The target is a fasciclin domain-containing protein from Sphingomonadales, possibly a single domain of a longer chain. Its site is made largely of glycine-rich loops, bordered by strands and short stretches of helix.

Target sequence: MFSKRAMAALAVPLMALTLAGCGSGAGNDAAANGTAAERPSDRTLADQLGSADGLDTVNDLARNAGLEDVLGGIGPYTIFAPTDAAFKAMGDDRISELKSDAMKAQDASLMTAHIVPGFLTTQDIENAIAANNGAVEMTTMADGKLTFSKEGGALVVTADNGAKATLTGSQTLASNGAIHPVSALLLPTEVAQAKTEQ

Starting binder, an 83-residue minibinder: MSYKDLPFSENGEIAKQIRFFLKNGLGNFQEKPLSEEEQDLIFEYIKKKSGGDIEETRRLLREVFSALPKDRKKYLKEYKKNV

Structure prediction before any mutation:
Amino acid sequence: MFSKRAMAALAVPLMALTLAGCGSGAGNDAAANGTAAERPSDRTLADQLGSADGLDTVNDLARNAGLEDVLGGIGPYTIFAPTDAAFKAMGDDRISELKSDAMKAQDASLMTAHIVPGFLTTQDIENAIAANNGAVEMTTMADGKLTFSKEGGALVVTADNGAKATLTGSQTLASNGAIHPVSALLLPTEVAQAKTEQ
Amino acid sequence: MSYKDLPFSENGEIAKQIRFFLKNGLGNFQEKPLSEEEQDLIFEYIKKKSGGDIEETRRLLREVFSALPKDRKKYLKEYKKNV
């Protein structure tokens, strides 16, 4: 009856007992749908970002930007989260300024430039790159573009402003999305992103 | 506001979020937008299969976003059978 779909989503396509009933096989584990090898956590992006090692700055900026309800919502969203090491290039004074109440709008702009709607695992990104002749473009919640490619076996993301980062560490799969640590901000670190323009 | 506390209703906050993602979310998978008919189909599929449960709703949305890029025609047909 089913279950390439449940097998594709999980190792056990029998998660809906009414569909499988006792027809899952001759074994005694008719309810084996609960033994899937990988599952997203039942914690939201908001919770997972708050507990992630090395993502304290991006978590603080997301909270200052007022994005907790979005990241705790139904989703799915995928966050390309600059690590604390990536933020060090800005310097401590600039980071402290970004955390201030005066910078809420700028933080929202920065954060939404790192978030795409959708549930994108590392494998999904690799598959999309392969399906698109080595590079694939995605649209952020800031209506900007991120281009994904592989360089030397590493996944690379390039923003339309030219900023480039590498996906680093391990992905985190949350109940409403995914988090991918990245090596650099997808915005220029120059204060040209400040209100001095126009 | 916690999504866990919202009633799952047609005009509720959860329903609005689901419709937002059905309208806007597939572009990042290099897919054409869903028509309004396709959006309504998938919304009813999720509502029926989740039974209003929030965690099941999140799981089903993740499944839809994973499935449609792989074989849109096949999975839309399967959703239609299950509404």
């Amino acid at each position: 009856m089913f279950s390439k779909r449940a097998m594709a989503a999980l190792a056990v396509p029998l998660m809906a007992l009414t569909l499988a009933g006792c027809g899952s096989g001759a074994g005694n584990d008719a309810a084996a749908n609960g033994t899937a090898a990988e599952r997203p956590s039942d914690r939201t992006l908001a919770d997972q970002l708050g507990s992630a090692d090395g993502l304290d700055t991006v978590n603080d900026l997301a909270r200052n930007a007022g994005l907790e309800d979005v990241l705790g919502g139904i989703g799915p969203y995928t966050i390309f989260a600059p690590t604390d090491a990536a933020f060090k290039a800005m310097g401590d004074d600039r980071i402290s300024e970004l955390k201030s109440d005066a910078m809420k709008a700028q933080d929202a702009s920065l954060m939404t430039a790192h978030i795409v709607p959708g549930f994108l695992t590392t494998q999904d990104i690799e598959n999309a790159i392969a399906a698109n002749n080595g590079a694939v473009e995605m649209t952020t919640m800031a209506d900007g573009k991120l281009t994904f490619s592989k360089e030397g076996g590493a996944l690379v993301v390039t923003a339309d402003n030219g900023a480039k980062a590498t996906l680093t560490g391990s992905q985190t799969l949350a109940s409403n999305g995914a988090i991918h640590p990245v090596s650099a901000l997808l915005l220029p670190t120059e204060v040209a992103q400040a209100k001095t323009e126009q | 506001m916690s999504y866990k506390d919202l009633p799952f209703s047609e005009n509720g906050e959860i329903a609005k979020q689901i419709r937002f993602f059905l309208k806007n979310g597939l572009g990042n998978f290099q897919e054409k937008p869903l028509s309004e008919e396709e959006q309504d189909l998938i919304f009813e599929y999720i509502k029926k299969k989740s039974g209003g449960d929030i965690e099941e709703t999140r799981r089903l949305l993740r499944e839809v976003f994973s499935a449609l890029p792989k074989d849109r025609k096949k999975y839309l047909k399967e959703y239609k059978k299950n509404v």

The binder faces the site mainly with helices 1 and 3, which meet the target's G72–Y77, P117–L120, V136–T139 and S175–N176 segments. Every structure and outcome here is a computed prediction, with no assay behind it. Each variant is compared with the parent, the best design up to that point.

## R58P+R59M+L61V

In helix 3, R58 hydrogen-bonds to the backbone of the target's G72 and G73 and lies against I74, S175 and N176. L61 also meets the target's I74, while R59 has no steady partner. The modelled interaction gets much weaker, with no reliable pose. Proline cannot supply arginine's hydrogen bonds and tends to break helices, making it a likely but unproven culprit.

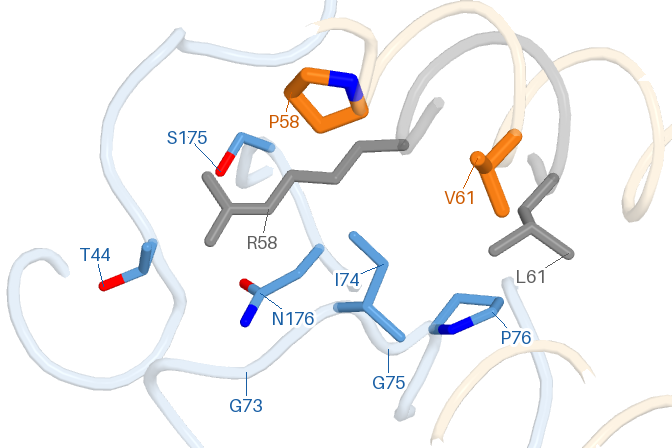
R58P and L61V overlaid on the parent's pose near the target's G73–P76, S175 and N176, with old side chains gray, new ones orange and target residues blue. Here and below, any dashes link polar atoms that lie close in one sampled model; the text goes by what most predictions agree on, which may be fewer bonds.

## F29Y+I54T+E78K

F29 in helix 1 rests on the target's L120, and I54 in helix 3 on its I74. E78 in helix 4 makes no lasting contact. The modelled interaction gets stronger, and this variant becomes the parent.

Y29 keeps the target's L120 and adds M138, T54 only grazes I74, and K78 stays free. The pose shifts, releasing binder M1 and Y3 from the target's D69 and G72. Tyrosine's wider reach may help, but the three swaps cannot be credited separately.

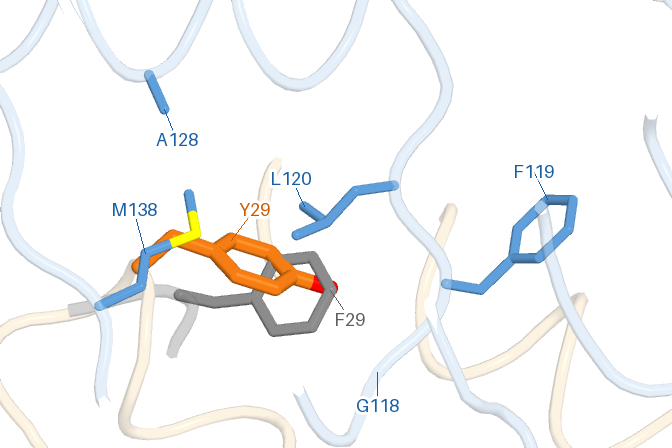
F29Y beside the target's L120, A128 and M138.

## F21Y

The ring of F21, in helix 1, lies across the target's G75, P76, Y77 and P117. With tyrosine here the modelled interaction is far weaker, and the binder finds no dependable placement. Only a hydroxyl has been added, which suggests a snug, nonpolar spot with little tolerance for a polar tip.

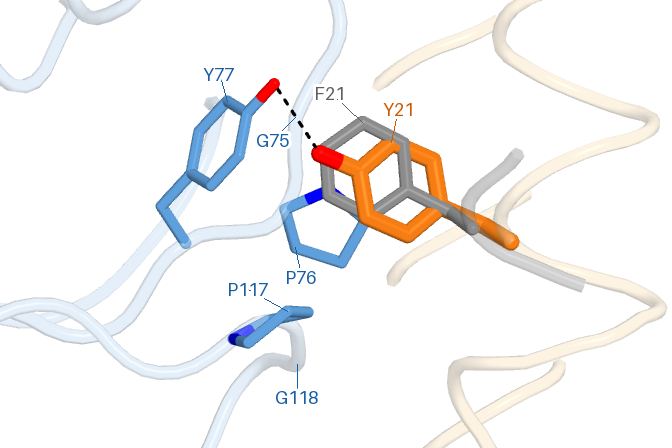
F21Y with the target's G75–Y77, P117 and G118.

## N24V

N24 in helix 1 just brushes the target's P117. The modelled interaction is essentially unchanged, so the parent stays.

V24 has no steady contact. In a shifted pose, binder Y29 hydrogen-bonds to the target's P117 backbone, while L61 reaches the target's I74 and F65 its L120. Meanwhile, binder F20 leaves the target's M141, and F21 leaves G75 and Y77. These gains and losses may cancel.

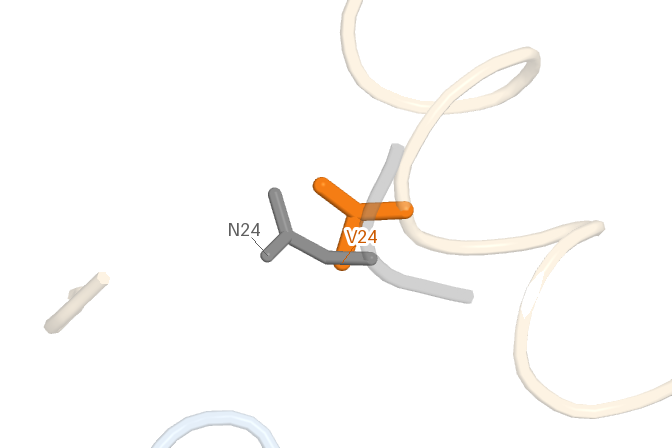
N24V, with no target residue near enough to draw.

## L61E

In the current parent, L61 sits against the target's P76. Glutamate makes the modelled interaction much weaker and leaves the pose uncertain. Burying a charge against a proline ring, with no evident partner, is probably costly.

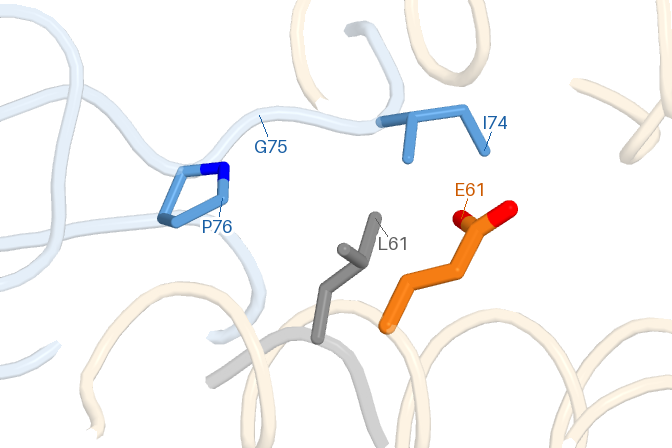
L61E overlaid on the parent's pose beside the target's I74–P76.

## F21D+N24W+G25V

All three positions lie in helix 1. F21 covers the target's G75–Y77 and P117, N24 skims P117, and G25 skims P117 and G118. A far weaker modelled interaction follows, without a settled pose. Aspartate replaces a nonpolar ring with a charge, and the two bulkier neighbours may crowd the target's loop.

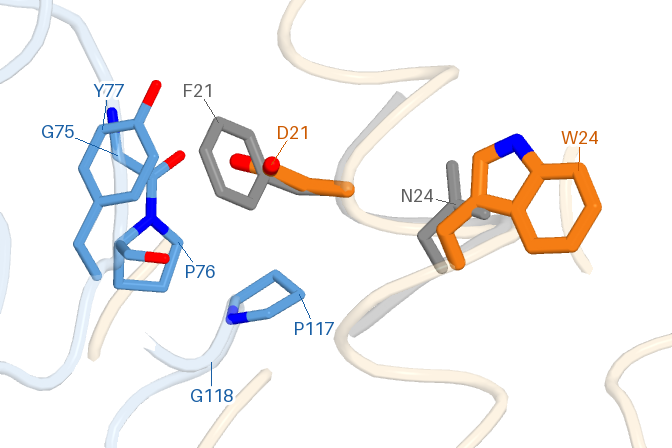
F21D and N24W overlaid on the parent's pose near the target's G75–Y77, P117 and G118.

## Y29R+R62H+S66A

Y29 contacts the target's L120 and M138. In helix 3, R62 lies along the target's P40, F119 and S175 and hydrogen-bonds to the S175 backbone, while S66 grazes F119. The modelled interaction weakens sharply, and no trustworthy pose emerges. Histidine may be too short for that hydrogen bond, and arginine may suit the nonpolar patch less than tyrosine does.

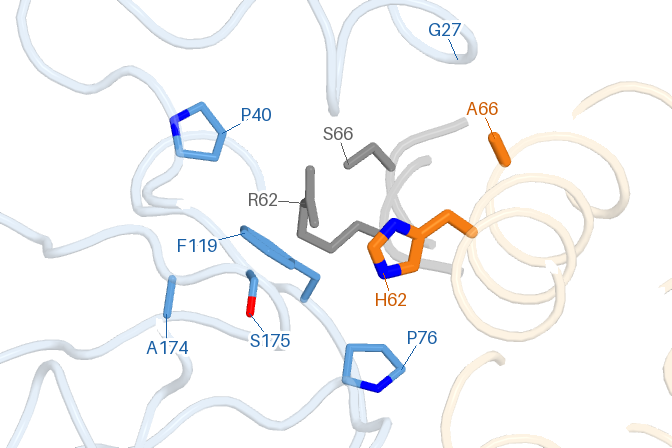
R62H and S66A near the target's P40, F119 and S175.

## F21E+N24S+R58E

F21 and, lightly, N24 meet the target's P117, with F21 also covering G75–Y77. R58 bonds to the target's G72 and G73 backbone. Here the modelled interaction is much weaker and the binder's position unresolved. Glutamate at 21 brings charge to a nonpolar surface, and at 58 it cannot donate hydrogen bonds to backbone carbonyls. Either could be enough.

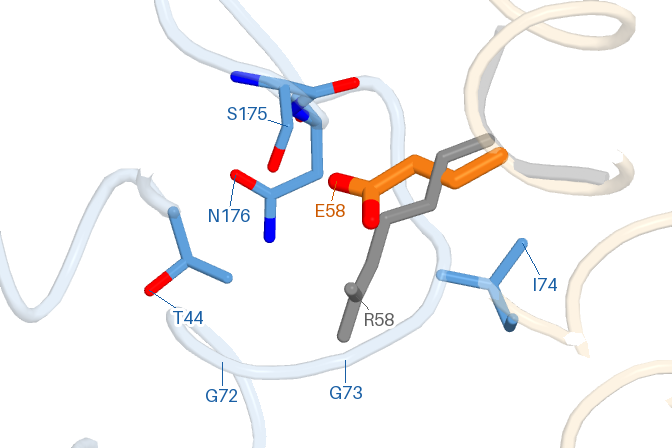
R58E overlaid on the parent's pose by the target's G72–I74, S175 and N176.

## F20M+G25S+N28D

Along helix 1, F20 touches the target's M141 and G25 lies near its P117 and G118. N28 hydrogen-bonds to the backbone of the target's P117 and T139 and meets M138. The modelled interaction gets far weaker, with no convincing arrangement. Aspartate lacks asparagine's hydrogen-bond donor, a plausible cause, though the lost ring and enlarged glycine position could also matter.

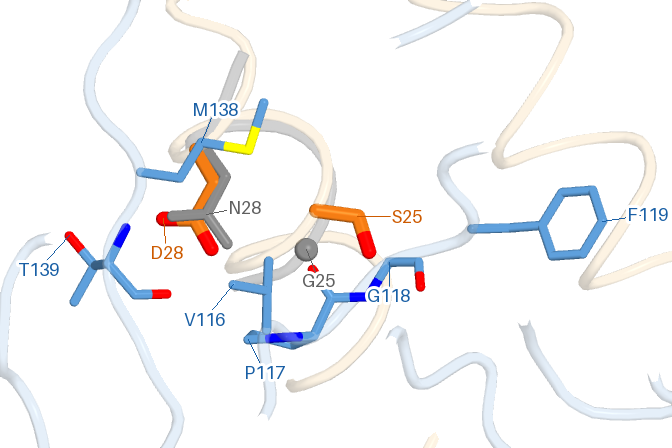
N28D and G25S overlaid on the parent's pose near the target's P117–F119, M138 and T139.

## Q17I+R58Q+F65E

Q17 in helix 1 touches the target's I74 and bonds to its backbone, while R58 bonds to the neighbouring G72 and G73. F65 in helix 3 rests on the target's P76 and G118. The result is a much weaker modelled interaction and an indeterminate pose. Isoleucine's side chain cannot hydrogen-bond, glutamine has less reach than arginine, and glutamate adds a charge, so the blame may be shared.

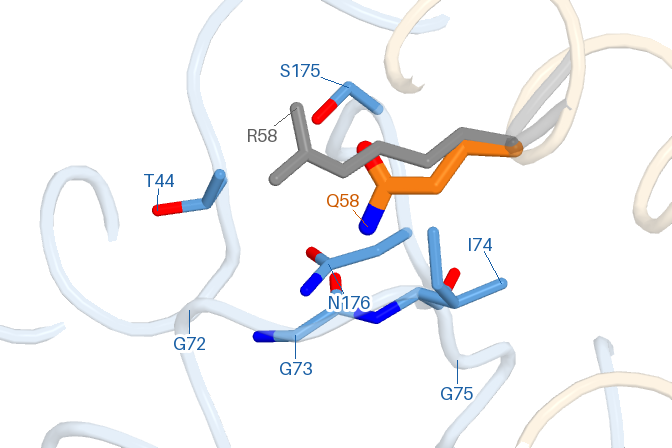
R58Q overlaid on the parent's pose beside the target's G72–G75, S175 and N176.

## F20L+L61Y+F65L

F20 meets the target's M141, L61 its P76, and F65 both P76 and G118. The modelled interaction becomes far weaker, and no pose can be trusted. All three positions keep nonpolar bulk, so shape may be the problem, perhaps especially the large ring at 61.

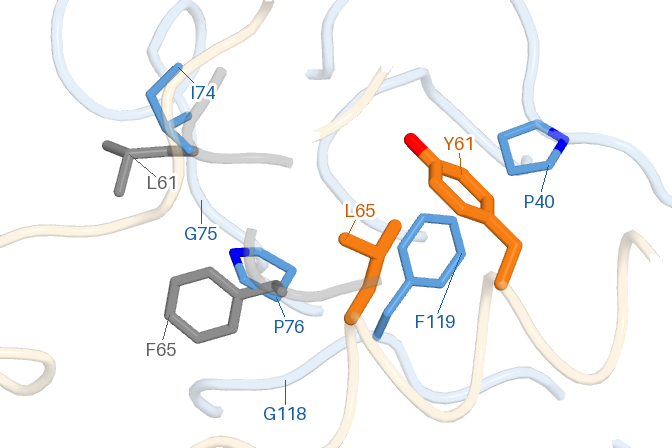
F65L and L61Y near the target's I74–P76, G118 and F119.

## F65Q

F65 lies against the target's P76 and G118. Glutamine here yields a stronger modelled interaction, and the swap passes into the parent.

Q65 rests on the target's F119 and hydrogen-bonds to its backbone. As the pose shifts, binder Q17 gains a bond to the target's G75 backbone, and Q17 and F20 both reach its Y77. Binder F21 loses the target's G75 and Y77, and R62 no longer lies against S175. A neutral amide probably suits this backbone edge because it can both donate and accept hydrogen bonds. Neither glutamate nor leucine offers that, though both were tried only alongside other swaps.

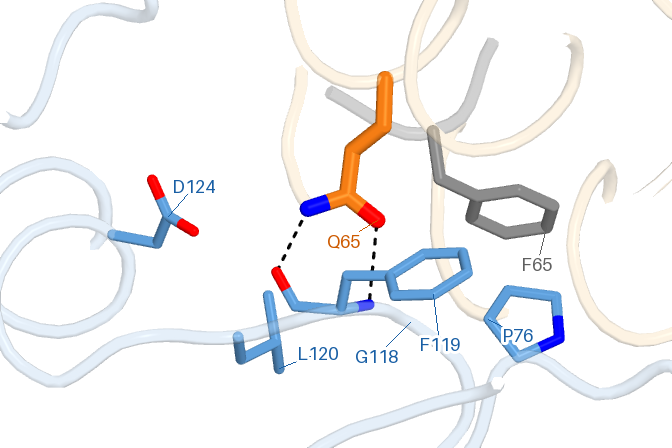
F65Q with the target's P76 and G118–L120.

## L61F

L61 still contacts the target's P76. Phenylalanine leaves the modelled interaction much weaker and the placement in doubt. Since this swap stays nonpolar, size or shape is the likely issue. Together with the glutamate result, it suggests a space closely matched to leucine.

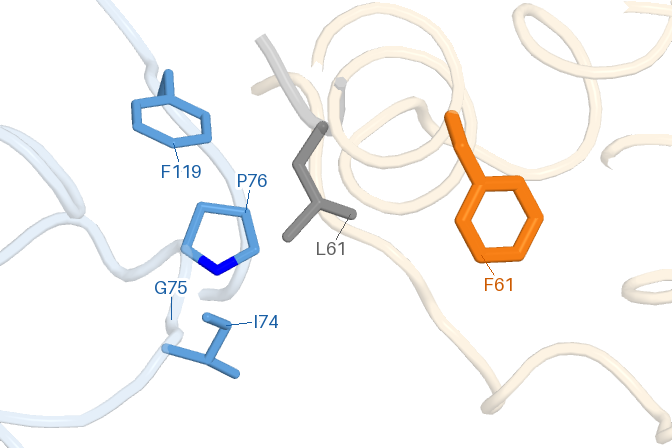
L61F overlaid on the parent's pose by the target's I74–P76 and F119.

## F20L+E31D+Y75P

F20 now spans the target's Y77, P117 and M141. Binder E31, in a loop, and Y75, in helix 4, have no steady partners. The modelled interaction drops to a far weaker level, without a credible pose. Leucine may cover too little of the patch, or proline may disrupt the binder's own helix.

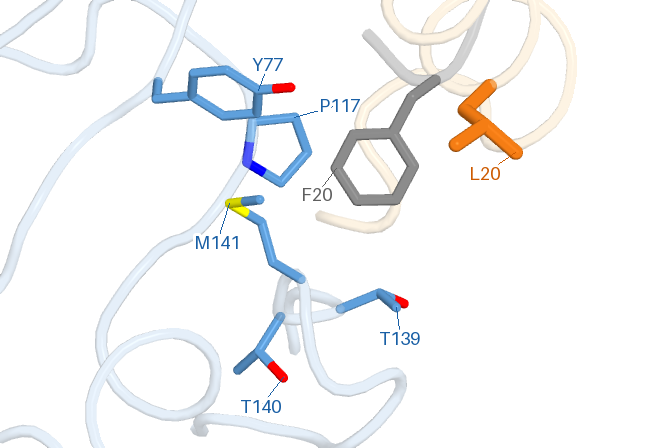
F20L overlaid on the parent's pose near the target's Y77, P117 and M141.

## T57Q

T57 in helix 3 touches the target's I74. With glutamine, the modelled interaction gets much weaker. Q57 still meets that isoleucine, the pose shifts, and binder Q30 gains contact with the target's V136. These contacts do not explain the loss.

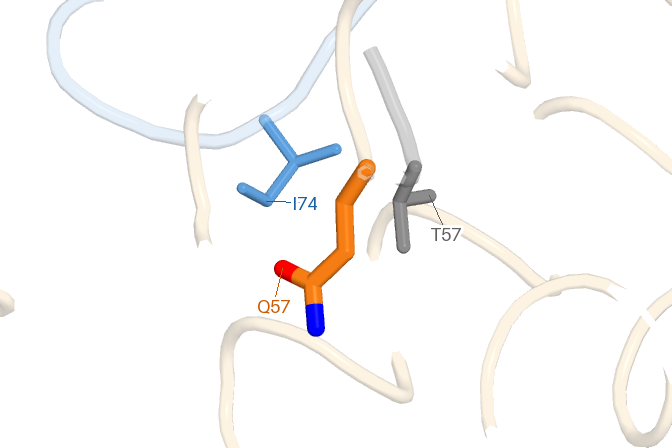
T57Q beside the target's I74.

## I14E

I14 in helix 1 also leans on the target's I74. The modelled interaction strengthens, making this variant the parent.

E14 keeps the contact, presumably through its carbon chain while its charge stays near solvent. Binder R58 gains a hydrogen bond to the target's I74 backbone, and L61 moves from the target's P76 to F119. No salt bridge to the target appears, so the benefit may come from these nearby adjustments.

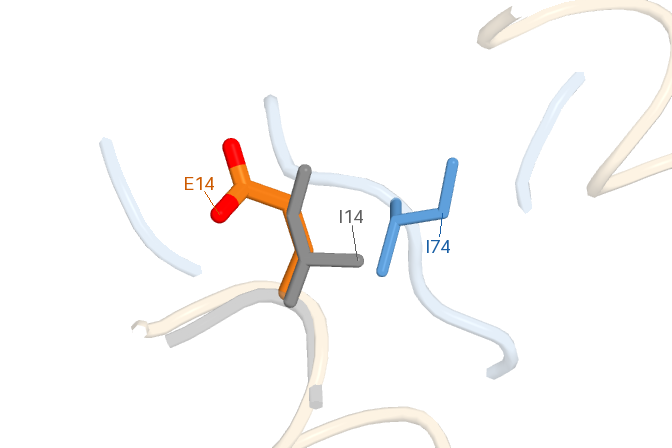
I14E beside the target's I74.

## T57A+R58M+R62F

T57 touches the target's I74. R58 hydrogen-bonds to the target's S175 and the backbone of G73 and I74, while R62 bonds to the S175 backbone and lies along P40 and F119. Once these are swapped, the modelled interaction is far weaker and the pose unreliable. Methionine and phenylalanine keep bulk but cannot donate side-chain hydrogen bonds, which is the likeliest reason.

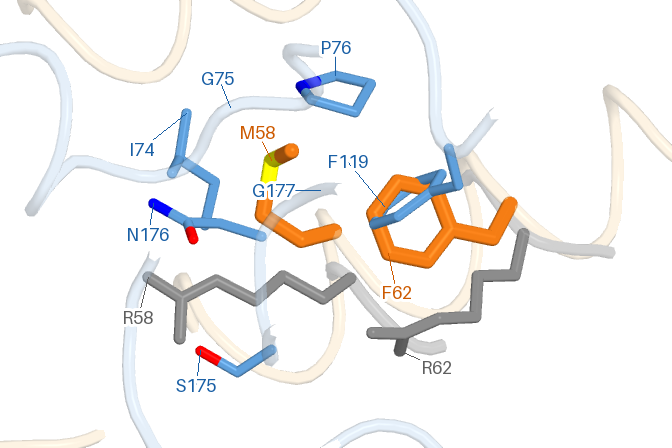
R58M and R62F overlaid on the parent's pose near the target's I74–P76, F119 and S175.

## The final design

The best design carries I14E+F29Y+I54T+F65Q+E78K. Its modelled interaction is much stronger than the starting binder's, and its interface is predicted with confidence.

Final sequence: MSYKDLPFSENGEEAKQIRFFLKNGLGNYQEKPLSEEEQDLIFEYIKKKSGGDTEETRRLLREVQSALPKDRKKYLKKYKKNV

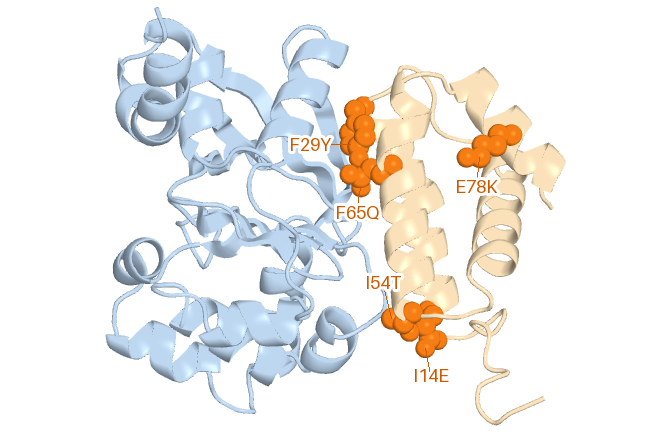
The whole final complex, with the target pale blue, the binder pale orange and side chains changed from the start as orange spheres.

## What this target wants

The predictions favor nonpolar cover combined with hydrogen bonds to the target's loop backbone. Binder E14, Q17, I18, T54, T57 and R58 surround the target's I74, with glutamate preferred to isoleucine at 14. Binder F20 and F21 cover the patch around the target's P76, Y77 and P117, L61 meets its F119, and N28 and Y29 reach its M138 and L120, respectively.

Long hydrogen-bond donors appear to suit the backbone edges: binder Q17 at the target's I74 and G75, R58 at G73 and I74, R62 at S175, and Q65 at F119. Single swaps support phenylalanine at 21, threonine at 57, leucine at 61 and glutamine at 65. The case for keeping Q17, F20, N28, R58 and R62, and for choosing Y29 and T54, rests on contacts and combined swaps.

The predictions argue against a polar tip at binder position 21, glutamate or a ring at 61, and glutamine at 57. Less directly, they discourage proline within the helices and removal of either interface arginine. Position 24 accepts valine with no predicted gain.